Q: The target is an ArnR1-like winged helix-turn-helix domain-containing protein from a Nitrososphaerota archaeon: MENMIKNSLIFGNKTGTNKKFKPSLEVLVRLARVLIENQSVLKTHLHIASRVKWSSFACYLTWLTENRIVQCNGLDETYALTKNGRNAFTFLLKFNDIVRTSEHYLCA

The starting binder is this nanobody: EVQLQESGGGLVQAGGSLRLSCAASGSLSDIYLMGWYRQAPGKQREVVAVIKDDGSTKYVDSVKGRFTISRDNAKNTVYLQMNSLKPEDTAVYYCNVRHKYLPKLNEWGKGTLVTVSS

Folding the sequences together gives this model.
Amino acid sequence: MENMIKNSLIFGNKTGTNKKFKPSLEVLVRLARVLIENQSVLKTHLHIASRVKWSSFACYLTWLTENRIVQCNGLDETYALTKNGRNAFTFLLKFNDIVRTSEHYLCA
Amino acid sequence: EVQLQESGGGLVQAGGSLRLSCAASGSLSDIYLMGWYRQAPGKQREVVAVIKDDGSTKYVDSVKGRFTISRDNAKNTVYLQMNSLKPEDTAVYYCNVRHKYLPKLNEWGKGTLVTVSS
Repeated sequence: MENMIKNSLIFGNKTGTNKKFKPSLEVLVRLARVLIENQSVLKTHLHIASRVKWSSFACYLTWLTENRIVQCNGLDETYALTKNGRNAFTFLLKFNDIVRTSEHYLCA
Repeated sequence: EVQLQESGGGLVQAGGSLRLSCAASGSLSDIYLMGWYRQAPGKQREVVAVIKDDGSTKYVDSVKGRFTISRDNAKNTVYLQMNSLKPEDTAVYYCNVRHKYLPKLNEWGKGTLVTVSS
């Protein structure tokens, strides 16, 4: 394993300009849907799907890349899920669906 | 909505040439990137050549110097000139367009088979 940088953002923590970035699960779900449904997508398509400002989206894209969830093909400038990214986002979407469908349940 | 039609595939001997065409129906005004991809049996589809709206081009290393992508905006057509063909180029070739703003409008052609015999 050439990268045992787990959930640590050591690279991100080394910069004085790095804000405390905590990704929103709602945004990640929107990105996951597009990335699972398409073999590869343009950066602008991911931005549109995120529904956040470009500056925030840039943080998401950096976060996704550094955590090896996505990778970029420089020839066609597209992003695609890695194997680990596809597994993680498949679980995210399944769990998100469970949470959404149970929001009307009452605890007796 | 853009529909794509590829043509120009066929059987050719190694060292020969083919020219693939991809004619688009509908507006290409907001297309950011047009490209040729190929898929050999049992393999993933790979990018071969792309041309951007600014005219710049990129090629996969295995085809540099042999393949040339071009576009004719008046005819809404993108071309792939394939010279010095090798058996390794045998694949189904797909045309692709990627829209600037609307991800649902990324379009793929039906594919055209290129077979290069030794």

Where do they meet?

A: The nanobody's CDR1, CDR2 and framework surround target residues G74 to E77, mostly a loop, while CDR3 reaches S40, L42 and the helix bearing T44 and H45. Numbering is sequential along each chain, not by an antibody scheme. None of these binders has been made or tested; structures and binding effects alike are predictions.

Q: What happens with Y to F at position 32 of the binder and Y to W at position 59?

A: Predicted binding is about unchanged, so the starting design remains the current lead. F32 still rests against target L42 but lacks the hydroxyl that hydrogen-bonds to E77. Either residue at 59 only grazes target L75.

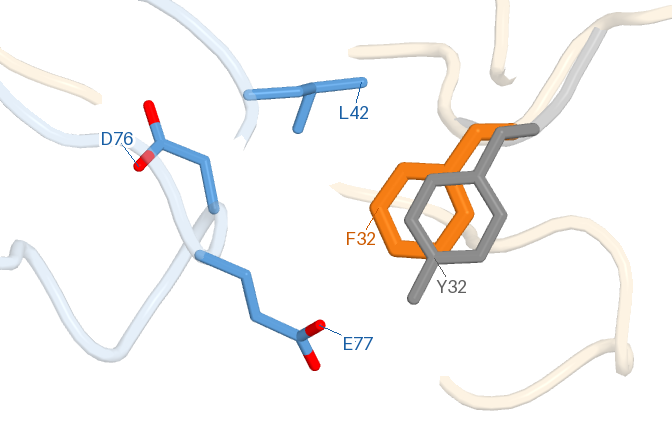
Y to F at position 32 near target L42, D76 and E77, with the old side chain gray, the new orange and the target blue. Each close-up shows one of several predicted models, with close polar atoms joined by dashes; the text counts only contacts that most of the models share.

Q: And L to N at position 33, with Y to L at position 101?

A: Computed binding goes down. N33 loses most of leucine's packing against target D76, and L101 loses tyrosine's light touch on target I48. Either loss could matter.

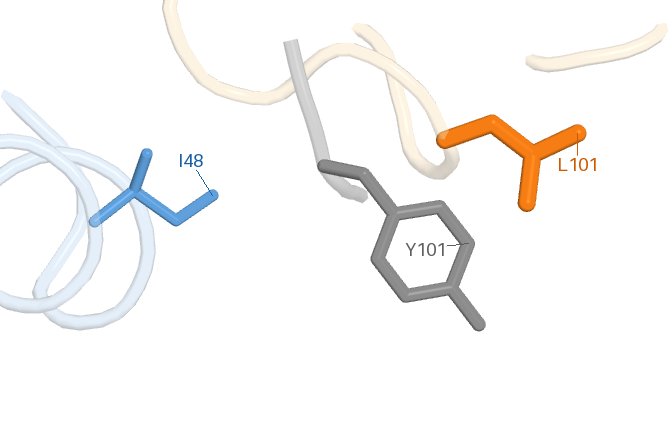
Y to L at position 101, beside target I48.

Q: What about L to W at position 33 and R to H at position 98?

A: Predicted binding is far weaker, and the mutant cannot be placed reliably. In the current lead, R98 hydrogen-bonds to target S40 and lies against L42 and T78. Histidine may fall short, or tryptophan may crowd the target loop.

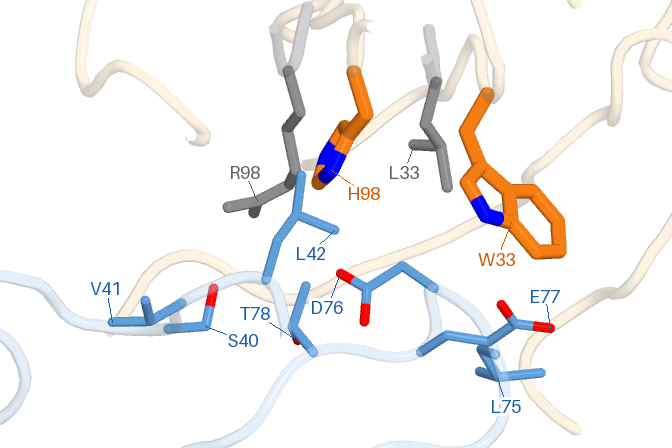
L to W at position 33 and R to H at position 98, near target S40, L42 and D76.

Q: L to K at position 102, with P to I at position 103?

A: Computed binding holds roughly level. K102 gains a backbone hydrogen bond to target H45, and R98 a salt bridge to target D76. However, I103 only brushes target H45 and A49, and losing proline's packing may offset those gains.

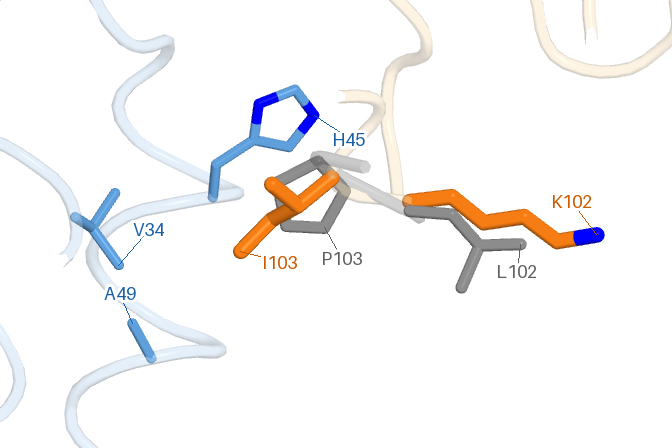
L to K at position 102 and P to I at position 103, near target V34, H45 and A49.

Q: How about V to L at position 50 and Y to F at position 101?

A: This pair is expected to hurt badly. V50 normally sits against target D76, where a larger side chain might be awkward, but without a dependable structure the cause stays open.

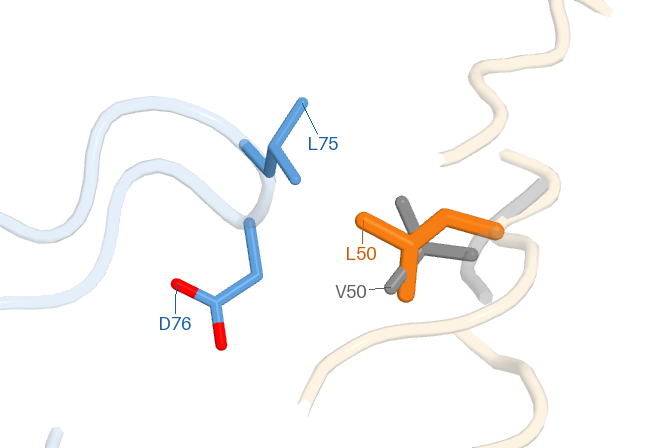
V to L at position 50, beside target L75 and D76.

Q: Y to I at position 32, plus K to I at position 58?

A: Predicted binding is greatly reduced, with no clear binding mode. Isoleucine's side chain cannot replace the hydrogen bonds from Y32 to target E77 or from K58 to the target's G74 backbone, which may explain it.

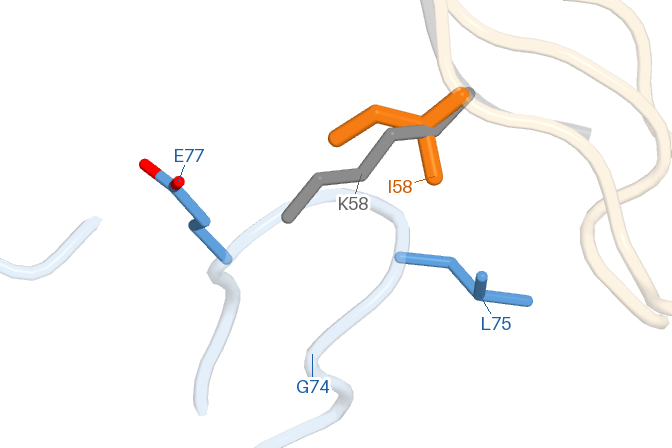
K to I at position 58, near target G74, L75 and E77.

Q: What of S to L at position 29 and N to D at position 106?

A: Computed binding drops sharply, and the placement is uncertain. S29 has no lasting target contact, whereas N106 hydrogen-bonds to target H45. Aspartate might disturb that bond, or leucine might reshape CDR1.

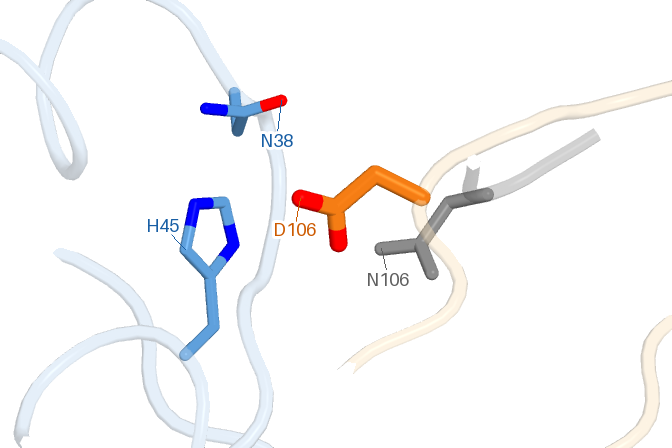
N to D at position 106, near target N38 and H45.

Q: L to V at position 33, with Y to S at position 101?

A: Predicted binding is weaker. Both side chains shrink, plausibly withdrawing from target D76 and I48, though no trustworthy complex emerges to show it.

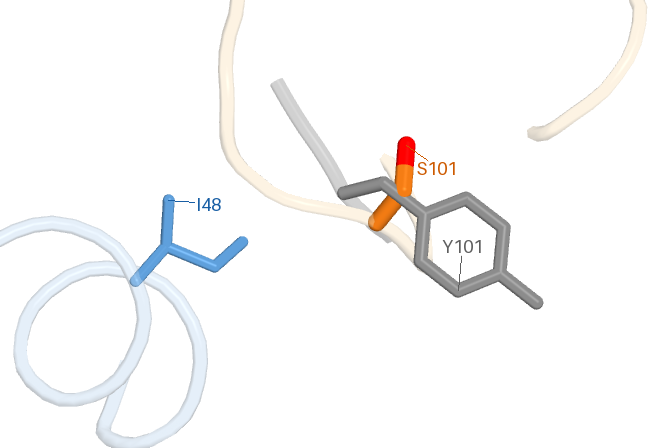
Y to S at position 101 beside target I48, with the mutant laid onto the current lead's pose.

Q: And V to L at position 50, with Y to K at position 101?

A: Predicted binding is essentially unchanged, although the nanobody shifts. L50 keeps contact with target D76, while K101 leaves target I48. Binder Q44 gains contact with target Q39, and V47 and R98 with D76; L33's packing and the bonds from Y32 and K52 to target E77 disappear. Leucine can thus fit at 50, at least in this arrangement.

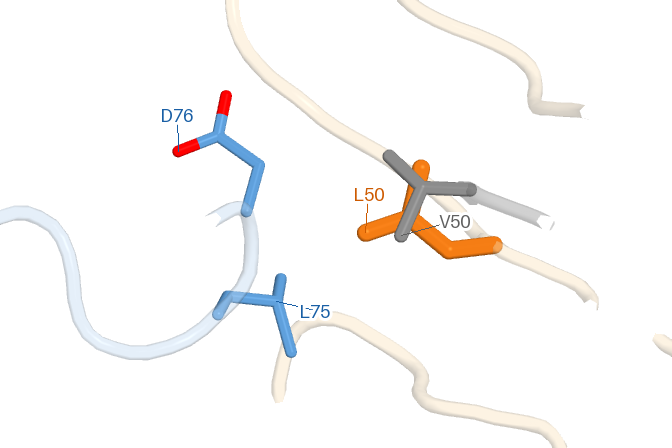
V to L at position 50, beside target L75 and D76.

Q: L to M at position 33 and H to D at position 99?

A: Computed binding hardly moves. M33 lies against target D76 and E77. Position 99 bonds to target H45 through its backbone, which probably explains its tolerance of aspartate.

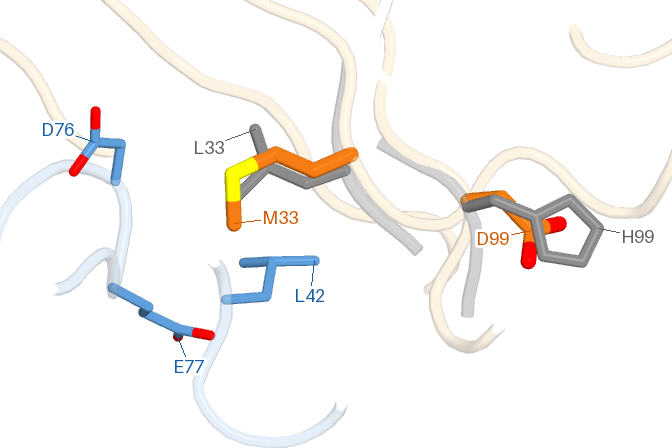
L to M at position 33 and H to D at position 99, with target L42, D76 and E77.

Q: What about R to H at position 98 and K to N at position 100?

A: These mutations are expected to hurt. H98 keeps target L42 and reaches D76 but gives up S40 and T78, while N100 loses the backbone bond to target T44. The hydrogen bonds from binder Y32 and K58 also go, as does L33's packing.

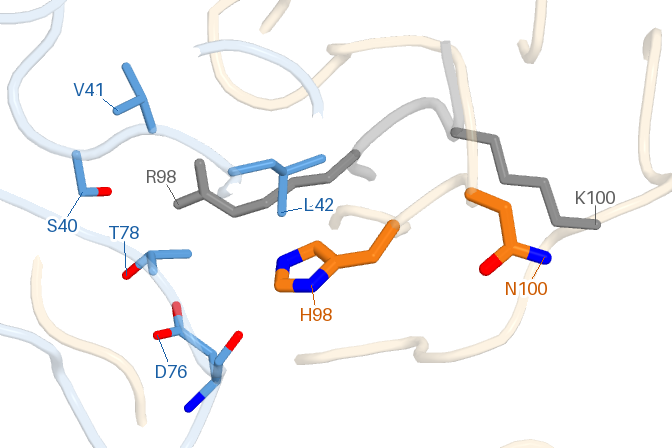
R to H at position 98 and K to N at position 100, with target S40, L42, D76 and T78.

Q: K to V at position 52, with L to T at position 102?

A: Predicted binding is much weaker, with no convincing docked arrangement. Valine removes the salt bridge to target E77, the likelier cause since L102 only skims target H45.

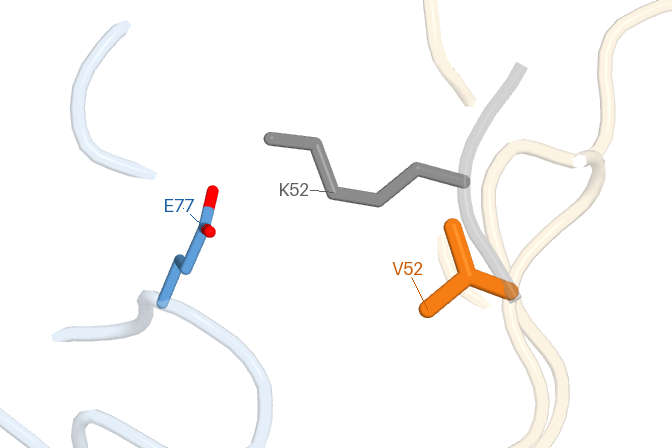
K to V at position 52, beside target E77.

Q: Y to S at position 32 and R to S at position 98?

A: Computed binding goes far down, leaving the complex ill-defined. Both original side chains cover target L42 and make hydrogen bonds, and serines are probably too short to substitute.

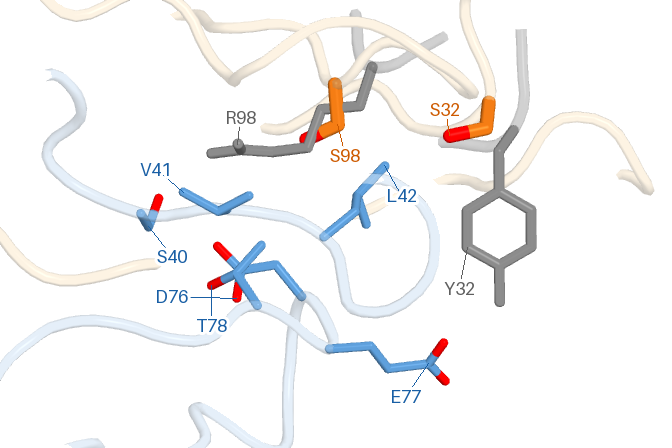
Y to S at position 32 and R to S at position 98, near target S40, L42 and E77.

Q: How about V to P at position 50 and K to R at position 52?

A: Predicted binding is severely reduced, and no reliable structure shows why. Arginine preserves the charge facing target E77 but may fit differently, while proline could distort the binder strand facing target D76.

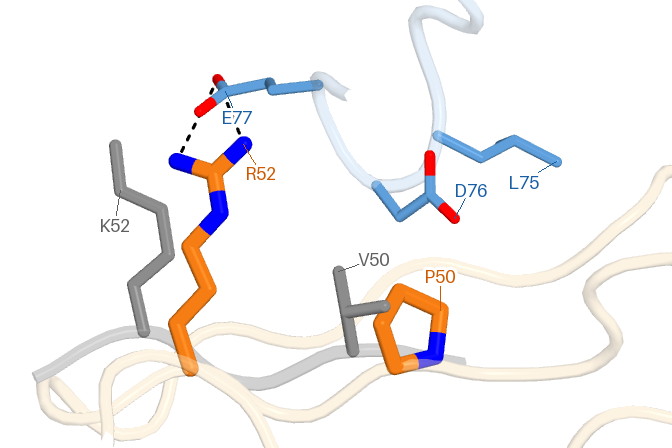
V to P at position 50 and K to R at position 52, near target L75, D76 and E77.

Q: L to R at position 33, with K to S at position 52?

A: Computed binding stays about the same. Binder positions 32 and 52 lose their bonds to target E77, but R33 and K58 form salt bridges with it, and R33 bonds to the target's D76 backbone. The positive charge apparently can come from elsewhere.

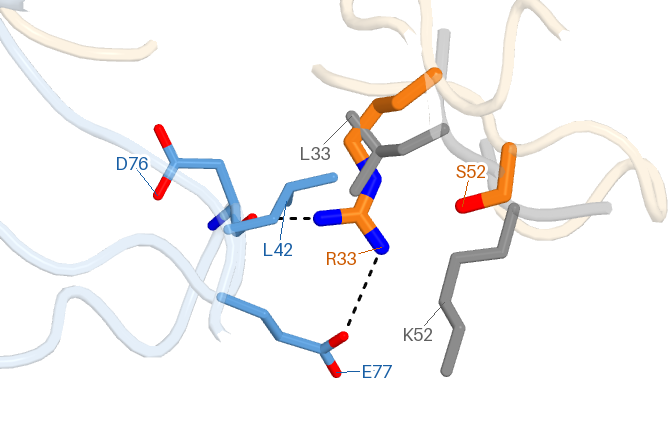
L to R at position 33 and K to S at position 52, near target L42, D76 and E77.

Q: L to Q at position 33 and H to N at position 99?

A: Predicted binding is improved, and this mutant becomes the current lead. Q33 keeps the packing against target D76 and adds a hydrogen bond to its backbone, while R98 gains a salt bridge to D76. N99 retains the backbone bond to target H45. The contacts point toward glutamine's amide, but neither mutation is seen alone.

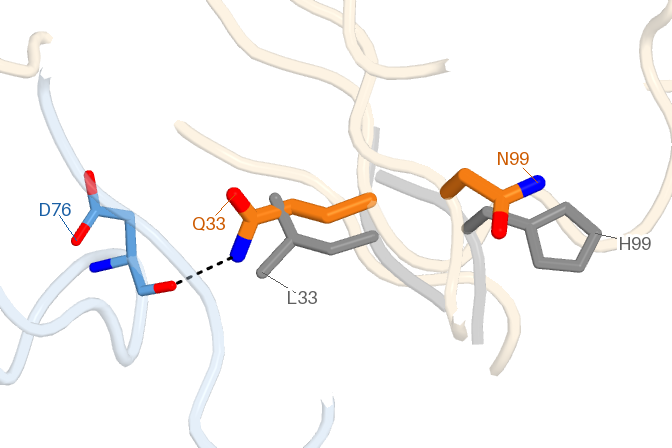
L to Q at position 33 and H to N at position 99, with target D76.

Q: On that background, what about L to K at position 102 and P to I at position 103?

A: Computed binding goes up, so both join the current lead. K102 only grazes target H45, but I103 spreads across target N38, V41 and H45, where proline meets just H45. The pair is neutral on the starting design, so its benefit seems to depend on the mutations at 33 and 99.

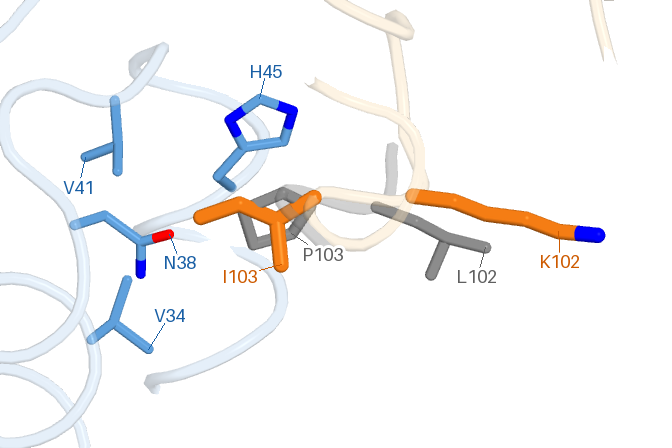
L to K at position 102 and P to I at position 103, near target N38, V41 and H45.

Q: Q to Y at position 33, with I to N at position 103?

A: Predicted binding is far weaker. Y33 keeps glutamine's contacts with target D76, whereas N103 lets go of target N38, V41 and H45, suggesting that lost nonpolar packing is the main cost.

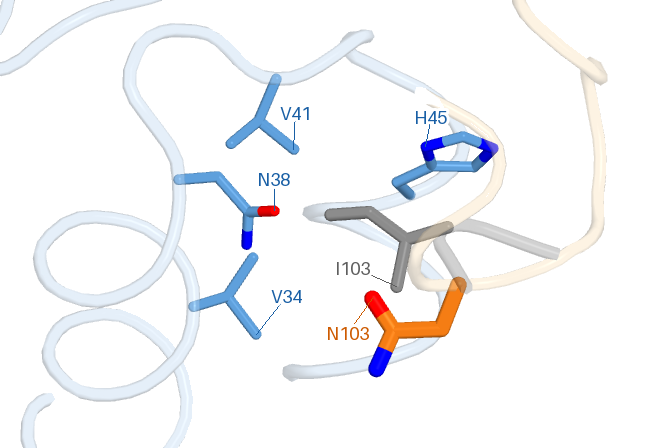
I to N at position 103, near target N38, V41 and H45.

Q: And I to P at position 103, with N to D at position 106?

A: Computed binding falls, despite new packing between K100 and target T44. Proline keeps target H45 but loses N38 and V41. Position 106 only brushes H45 before and after, though its new charge could contribute.

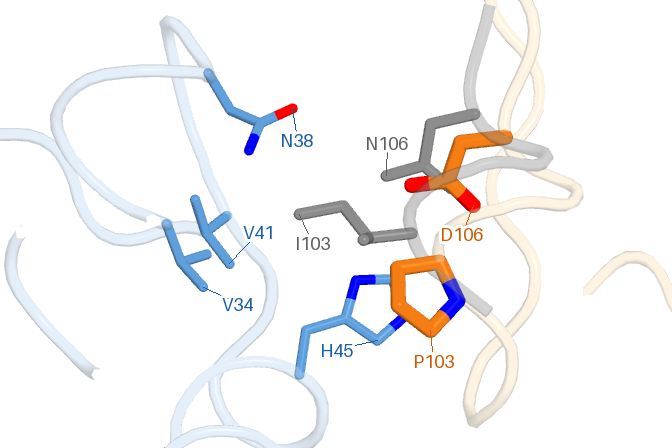
I to P at position 103 and N to D at position 106, near target N38, V41 and H45.

Q: Which design comes out best?

A: The one carrying Q33, N99, K102 and I103: EVQLQESGGGLVQAGGSLRLSCAASGSLSDIYQMGWYRQAPGKQREVVAVIKDDGSTKYVDSVKGRFTISRDNAKNTVYLQMNSLKPEDTAVYYCNVRNKYKIKLNEWGKGTLVTVSS

Its predicted binding is far stronger than the starting design's, with moderate confidence in the modelled interface.

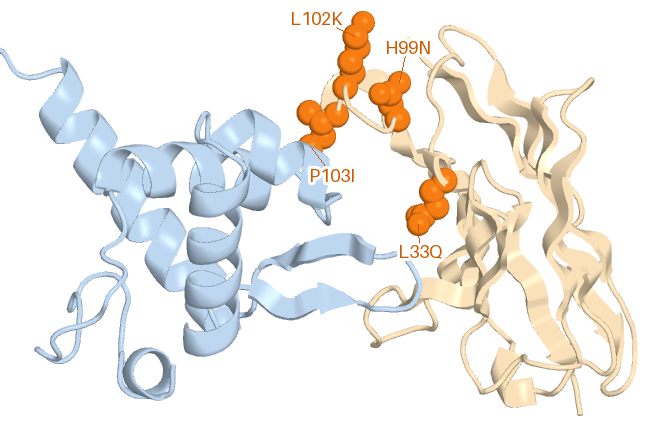
The final complex, with the target pale blue, the binder pale orange and the mutated side chains as orange spheres.

Q: What does this target want from a binder?

A: The predictions favor hydrogen-bond donors and positive charge around the target's acidic D76 and E77, supplied by binder Y32, Q33, Y37 and K52. Binder V47, V50 and V60 pack against that loop, and K58 bonds to its backbone. In CDR3, they favor a long arginine at 98 reaching target S40, backbone bonds from 99 and 100 to the target helix, and, alongside Q33 and N99, nonpolar isoleucine at 103 against target N38, V41 and H45.

Paired mutations leave individual blame uncertain, but the predictions argue against shortening R98, losing the ring at 32, putting proline at 50 or asparagine at 103, and removing K52's charge without a replacement nearby.